User: The target is the flagellar protein FlgN from Rhodospirillales.

Target sequence: MDASKRISDLIIISKRLAELLIQENTALRDHRTGDVQALINEKDETSRVYESRIVGLSEHATDEDIAEVDEILMDQLRFLSKEIQALSEENAMRLQVAMEANRRVLHEVTEAVKANTPGPGTYSNSGVVSKGPSQAAPGNIPISLDKLL

Starting binder: MEEVRKIVREYQKEIEELVEIILKKAESGSLSPEELKELLELARFFRDNLFLAYYYIYQSERFIRIFFLE

Backbone model:
């Protein structure tokens, strides 16, 4: 495959990957995790194609082949590569921040439930009010994590 | 990367702890039906975000490969 065609194909994929990373980073910034979930398949597919094209370029194009590629295309690819690197670093940071924030809230909720002070303030007002005779169900309630999830 | 994996493992463990506490309170009759429903829905929210945490590990490993080949 000719080096100019490899560079052109990589530019096309790079533009799409940058667009997806921007959308994901925006969704994470705005705490729209459902939008992140909707992007996962296309981002994964596009990322795999991008990686494959990078590997193909490094394995099949010599320095002489690259030197003959139009400088405009090479400049465009260099710009996109820097942009993707920056977007990917932002993406990793935003995912980490989101996980750490969720973990901190989870810890606070767990501690509140342990102390009989559940996160919503309405629970303290209710007192101990069971759904029926409290002795009827405690040992027989079929609650499992699988039914939650 | 090991730090990320540690965070994800701790998150999973904390979700399981929350569910266990909720079930114990339900067994003792300390929760109304509405409280139980709200707490279980909250636990589900954290469990759903656990999937996103594993996605983060997977994506981080893939992008390290891409940048290393630059």
């Amino acid at each position: 495959m000719d080096a100019s065609k490899r560079i052109s194909d990589l530019i096309i994929i790079s533009k799409r990957l940058a667009e997806l990373l921007i959308q994901e980073n925006t969704a994470l910034r705005d705490h729209r995790t459902g939008d992140v979930q909707a992007l996962i398949n296309e981002k994964d597919e596009t990322s795999r194609v991008y990686e494959s094209r990078i590997v193909g370029l490094s394995e099949h194009a010599t320095d002489e082949d690259i030197a003959e590629v139009d400088e405009i295309l090479m400049d465009q690819l260099r710009f996109l590569s820097k942009e993707i690197q920056a977007l990917s670093e932002e993406n990793a940071m935003r995912l980490q921040v989101a996980m750490e924030a969720n973990r901190r809230v989870l810890h606070e909720v767990t501690e509140a439930v342990k102390a009989n002070t559940p996160g919503p303030g309405t629970y303290s007002n209710s007192g101990v009010v069971s759904k029926g005779p409290s002795q009827a169900a405690p040992g027989n309630i079929p609650i499992s994590l699988d039914k939650l999830l | 990367m090991e730090e990320v994996r540690k965070i994800v493992r701790e998150y999973q463990k904390e979700i399981e702890e929350l569910v266990e506490i909720i079930l114990k309170k339900a067994e003792s009759g300390s929760l109304s039906p509405e409280e139980l429903k709200e707490l279980l829905e909250l636990a589900r929210f954290f469990r759903d975000n656990l999937f996103l945490a594993y996605y983060y590990i997977y994506q981080s490993e893939r992008f390290i490969r891409i940048f290393f080949l630059e």

Advisor: All structures and effects on binding here are computational judgments about a modelled interface, not measurements.

User: The first round changes the binder by Y11H/L18V. In its first helix, Y11 lies against target N102, R103 and L106, and L18 against L106, V109 and T110. What happens?

Advisor: The pair is computed to be strongly unfavorable, and the binder has no reliable placement. Both side chains shrink, probably leaving the surface around target L106 poorly covered. The starting binder remains the working design.

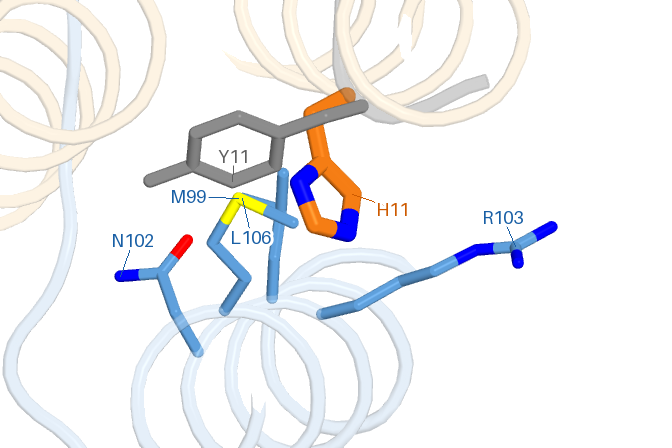
Y11H beside target M99, N102, R103 and L106, with the old side chain gray, the new one orange and the target's residues blue. The close-ups each come from a single predicted structure, whose polar contacts are dashed; the text goes by what most predictions agree on, which may be fewer bonds.

User: What about E14W/E27K? Binder E14 forms a salt bridge with target R103 and touches L106, while E27 has no lasting contact.

Advisor: This comes out behind in the prediction, with an uncertain pose, and is dropped. Tryptophan is bulky and cannot replace the charge pairing, which may explain the loss.

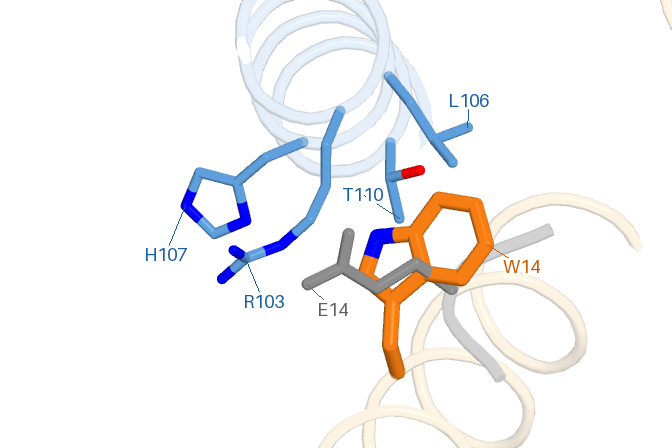
E14W laid onto the earlier pose, near target R103, L106, H107 and T110.

User: And G29L/R62Y? Binder G29, in the loop, grazes target V128. R62, in the second helix, touches target S47 and pairs with E51, close to the like-charged R48.

Advisor: The modelled interaction gets much weaker, with no dependable pose, so neither stays. Tyrosine gives up the salt bridge, and replacing a flexible glycine could strain the loop.

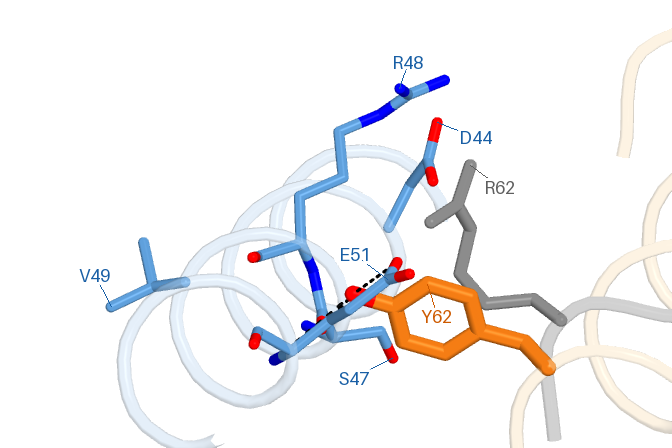
R62Y near target D44, S47, R48 and E51.

User: How does A53L/Y55F do? Binder A53 rests against target M99, and Y55 against I40.

Advisor: Predicted binding is about level, so the working design stands. L53 adds target A98 and F55 keeps I40, but the binder shifts, gaining and losing contacts elsewhere. The effects may cancel.

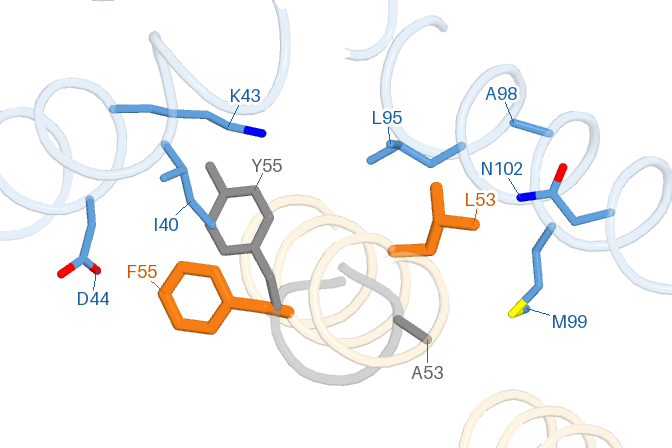
Y55F and A53L among target I40, K43, A98 and M99.

User: Next is Y11R/F67L. Binder Y11 covers target N102, R103 and L106, and F67, late in the second helix, meets I84 and Q85.

Advisor: These changes are predicted to impair binding and are left out. No trustworthy pose emerges. Two aromatic rings disappear, and the new arginine might be repelled by target R103.

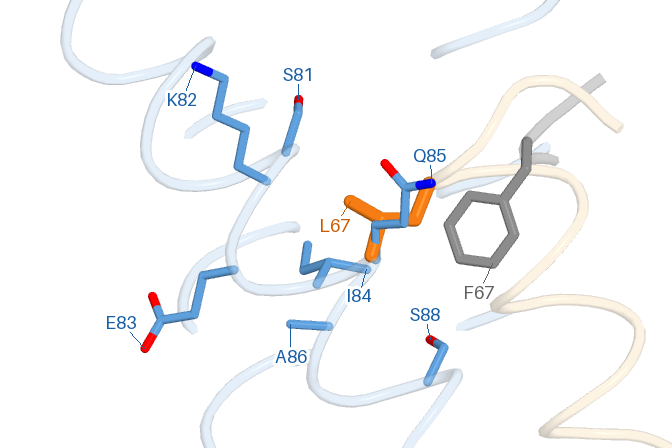
F67L laid onto the earlier pose, near target S81, I84, Q85 and S88.

User: What does L18E/L69I do? Binder L18 sits against target L106, V109 and T110, while L69, in the tail, makes no regular contact.

Advisor: It is computed to be unfavorable, leaves the placement unclear and is discarded. The likelier cause is L18E, since burying a charge against a largely nonpolar patch is costly.

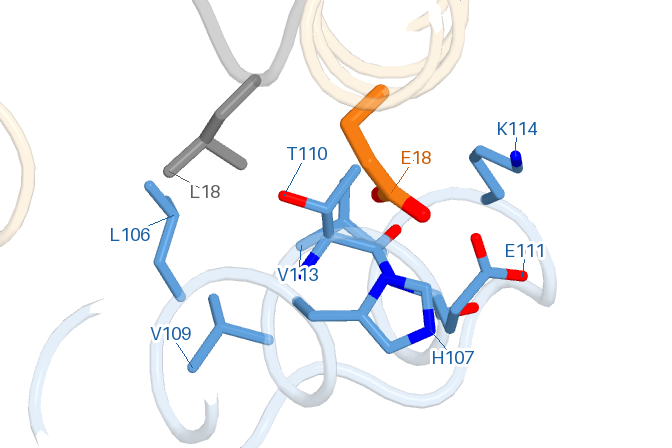
L18E laid onto the earlier pose, near target L106, V109, T110 and V113.

User: Consider E38R/R65K, both in the binder's second helix. E38 brushes target P120, and R65 forms a salt bridge with E51.

Advisor: The prediction hardly moves, and neither is adopted. R38 finds no stable partner, and K65 loses the bridge and only skims target Y50. As the pose shifts, binder N49 gains a hydrogen bond to target T33, perhaps compensating.

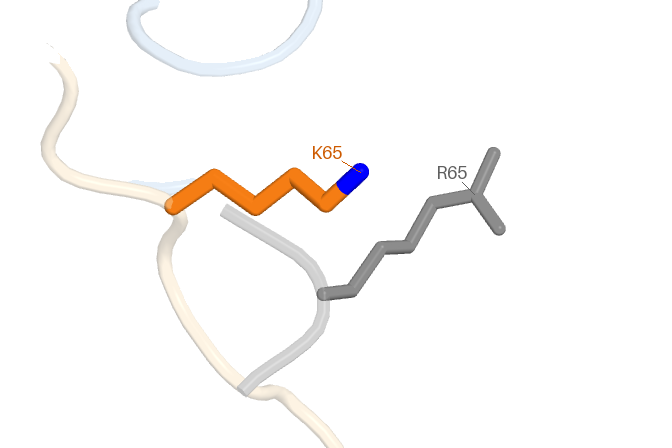
R65K with the old binder laid onto the new pose and no target residue close enough to draw.

User: And L18V/R47K? Binder L18 contacts target L106, V109 and T110, and R47 touches L149 at the end of the target chain.

Advisor: The variant falls behind in the prediction, without a convincing pose, and is set aside. L18V has now appeared in two losing pairs, suggesting that valine is too short here.

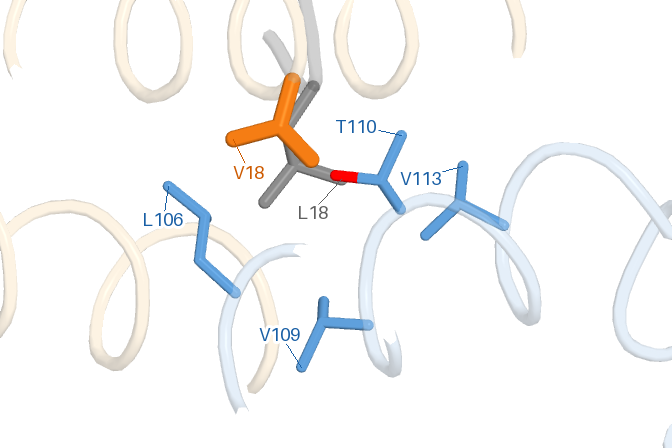
L18V facing target L106, V109, T110 and V113.

User: What about F46L/R62I? Binder F46, in the second helix, leans on target V105 and L106, and R62 pairs with E51.

Advisor: The modelled interaction weakens and the pose is unresolved, so both are dropped. Leucine offers less surface than the ring, and isoleucine, like tyrosine earlier, cannot pair with target E51. Either could matter.

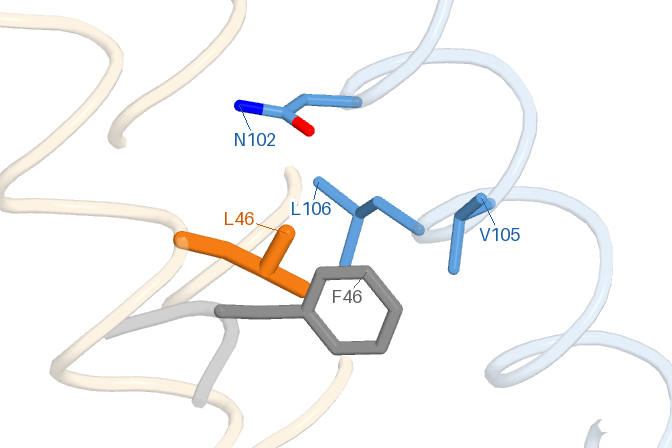
F46L beside target N102, V105 and L106.

User: Now E27G/F46L. Binder E27 has no persistent partner, and F46 again starts against target V105 and L106.

Advisor: Predicted binding suffers, no pose is well supported, and the working design stays. The shared F46L hints that this patch needs the larger ring, though glycine could also loosen the first helix.

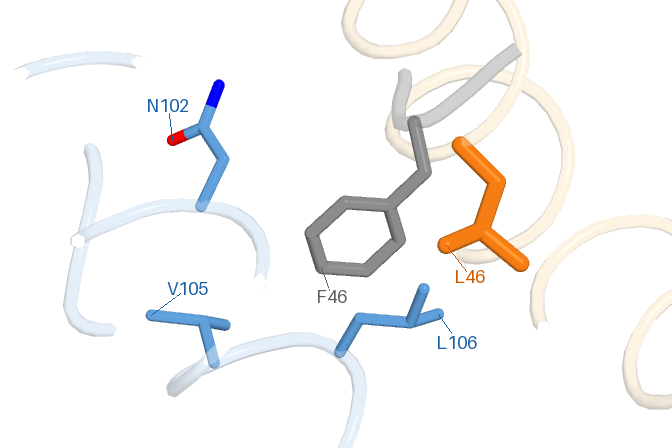
F46L with target N102, V105 and L106.

User: How about V4L/L39M? Binder V4, early in the first helix, has no regular contact. L39, in the second, only brushes target V113 and Y123.

Advisor: This pair is predicted to improve binding and becomes the working design. L4 reaches target L95 and Q96, and M39 settles against V113. The pose shifts, bringing binder F63 to target I84 and binder F67 to target L17, while some contacts with R103, L106 and A92 go. Longer nonpolar side chains plausibly fill gaps, though their shares cannot be separated.

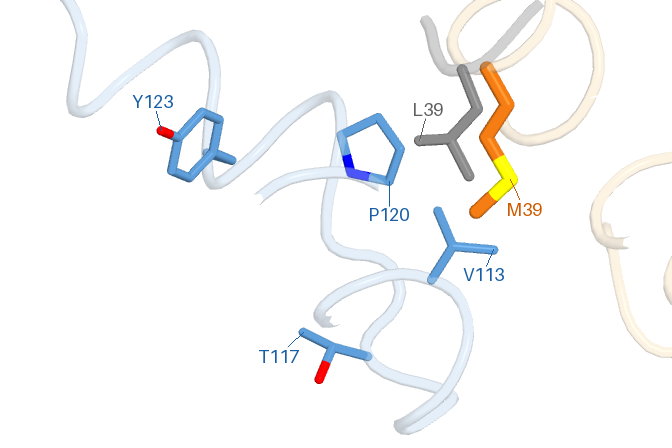
L39M near target V113, T117, P120 and Y123.

User: Next comes Y55N/F67L. Binder Y55 touches target I40 and hydrogen-bonds to its backbone. F67 now nestles among target L17, Y50, S81 and I84, with a backbone hydrogen bond to Q85.

Advisor: The computed result is essentially unchanged, and neither is kept. In a shifted pose, N55 barely reaches target I40, and L67 just skims S81 and I84. The contacts do not explain why this costs so little.

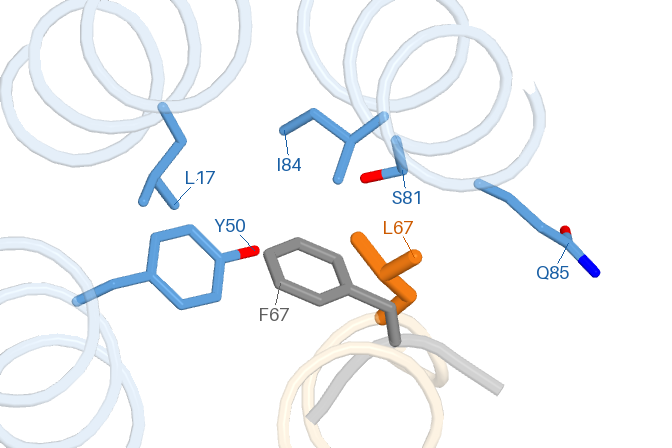
F67L among target L17, Y50, S81, I84 and Q85.

User: And S30E/I64F? Neither binder S30, in the loop, nor I64, in the second helix, has a lasting target contact.

Advisor: It is a draw in the prediction, so the working design holds. Neither new residue engages the target. The pose shifts, adding contacts along the first helix but losing binder K25's hydrogen bond to target V113, possibly an even trade.

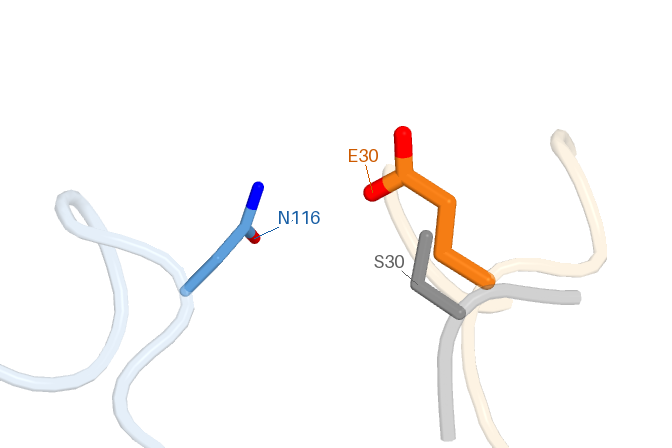
S30E near target N116.

User: What of E14I/F67L? Binder E14 pairs with target R103 and touches L106, and F67 occupies the pocket of L17, Y50, S81 and I84.

Advisor: This is computed to be unfavorable and is not retained. The binder moves: I14 meets target L106, H107 and T110 without the salt bridge, and L67 keeps only Q85. Since F67L sat in a neutral pair on this same design, the lost charge is the stronger suspect, consistent with E14W.

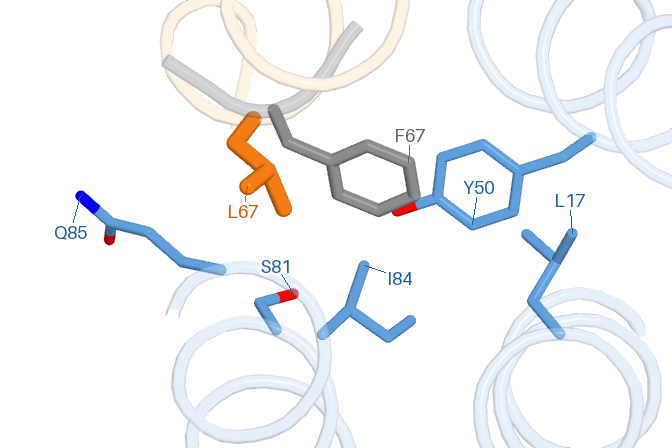
F67L beside target L17, Y50, S81, I84 and Q85.

User: Then E10A/K25M, both in the first helix? Binder E10 forms a salt bridge with target R103. K25 touches target V113 and hydrogen-bonds to its backbone and to N116.

Advisor: The variant comes out far behind in the prediction and is dropped. In a shifted pose, A10 still touches target R103 but cannot pair with it, and M25 meets T117 without those hydrogen bonds. Losing another acidic partner of R103 may be costly, though neither change is isolated.

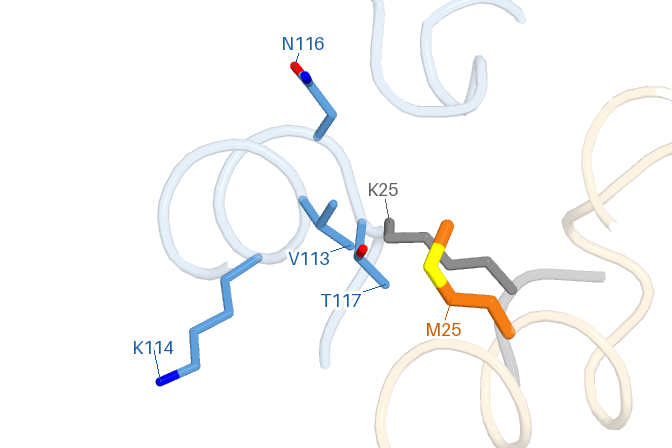
K25M near target V113, K114, N116 and T117.

User: How does S30E/F63L fare? Binder S30 has no regular partner, while F63, in the second helix, contacts target L17, L21, K43 and I84.

Advisor: The modelled interaction gets stronger, and both changes join the working design. E30 grazes target P118, and L63 keeps only L17. Elsewhere, binder I7, E14 and I15 gain contacts with target M99, R103 and L106, respectively. Leucine may seat more easily than the ring, but this is tentative: those same gains accompanied S30E in a neutral pair.

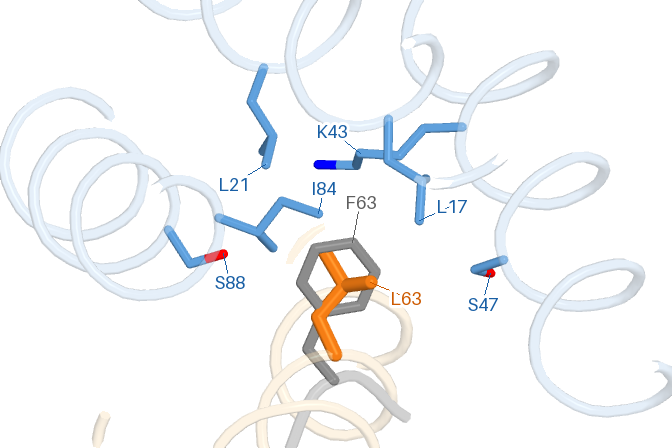
F63L among target L17, L21, K43 and I84.

User: What about E3N/F68M, near the binder's two ends? E3 touches target Q96 close to the like-charged E100, and F68 lies against Q85 and E89.

Advisor: Predicted binding stays about the same, so neither is carried forward. N3 and M68 make only glancing contact with target Q96 and Q85, respectively. Relief of repulsion may offset the lost packing.

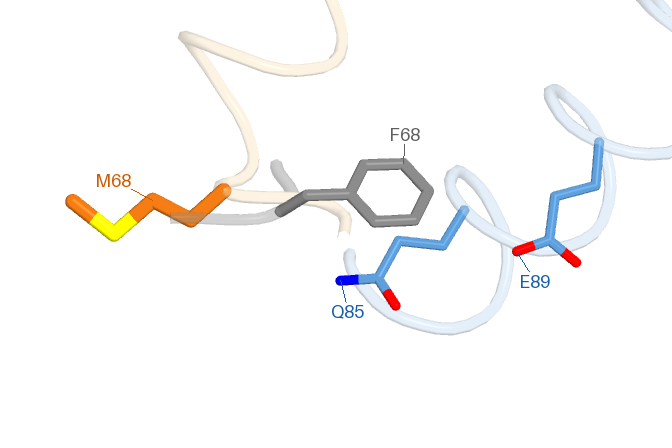
F68M beside target Q85 and E89.

User: And L18A/Q59N? Binder L18 now rests against target T110 and V113. Q59, in the second helix, touches target I40, K43 and D44 and hydrogen-bonds to the I40 backbone.

Advisor: The pair is predicted to impair binding severely, leaves no credible pose and is discarded. Alanine probably leaves a gap, in keeping with the other losses involving position 18, and asparagine may be too short for the hydrogen bond.

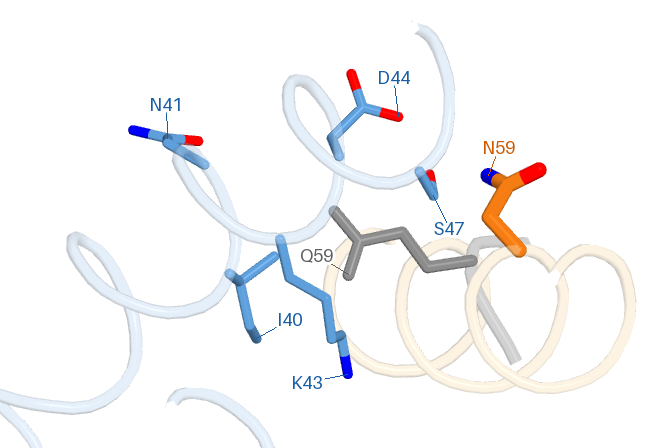
Q59N laid onto the earlier pose, near target I40, K43 and D44.

User: What happens with K25E/Y56K? Binder K25 touches target V113. Y56, in the second helix, hydrogen-bonds to target E24 and contacts V36, I40 and L95.

Advisor: This comes out ahead in the prediction and becomes the working design. K56 forms a salt bridge with target E24 and keeps L95, despite the like-charged K43 nearby. E25 only brushes target V113, K114 and N116, and the shifted pose brings binder L63 to target L21. The new charge pair is a plausible reason, though the changes are not tested apart. K25 appears dispensable, which points more toward E10A in the earlier E10A/K25M loss.

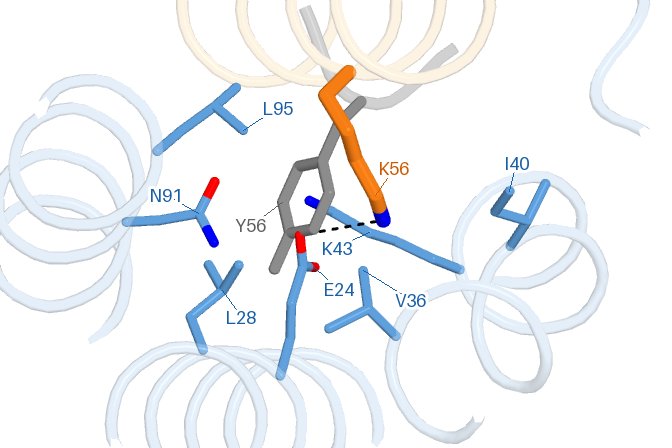
Y56K among target E24, V36, I40, K43 and L95.

User: Which design is best overall, and what does this target want?

Advisor: The best carries V4L/K25E/S30E/L39M/Y56K/F63L. It is far ahead of the start in the prediction, with a confidently modelled interface.

Final binder: MEELRKIVREYQKEIEELVEIILKEAESGELSPEELKEMLELARFFRDNLFLAYYKIYQSERLIRIFFLE

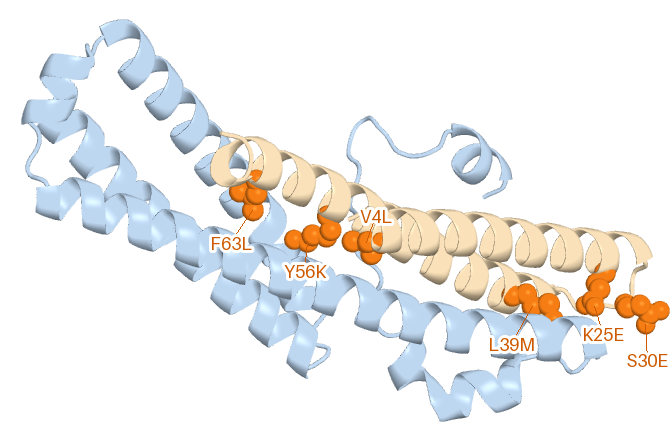
The whole final complex, with the target pale blue, the binder pale orange and side chains that differ from the start as orange spheres.

The predictions favor large aromatic or nonpolar side chains along the target helix running from L95 to V113: binder Y11, L18 and F46 around target L106, extended by L4 and M39. Binder L63 and F67 cover a second nonpolar patch at target L17, although the ring at 67 is not always needed.

They also favor matched charges, with binder E10 and E14 at target R103, K56 at E24, and R62 at E51. Binder Q59 supplies a hydrogen bond to the backbone of target I40. Binder positions 3, 38, 53, 55, 64, 65 and 68 look more tolerant of the changes tried.

The predictions argue against shrinking binder residues 11, 18 or 46, putting a charge at 11 or 18, and removing the charge at 10, 14 or 62. Since every round pairs two changes, these single-position preferences remain inferences.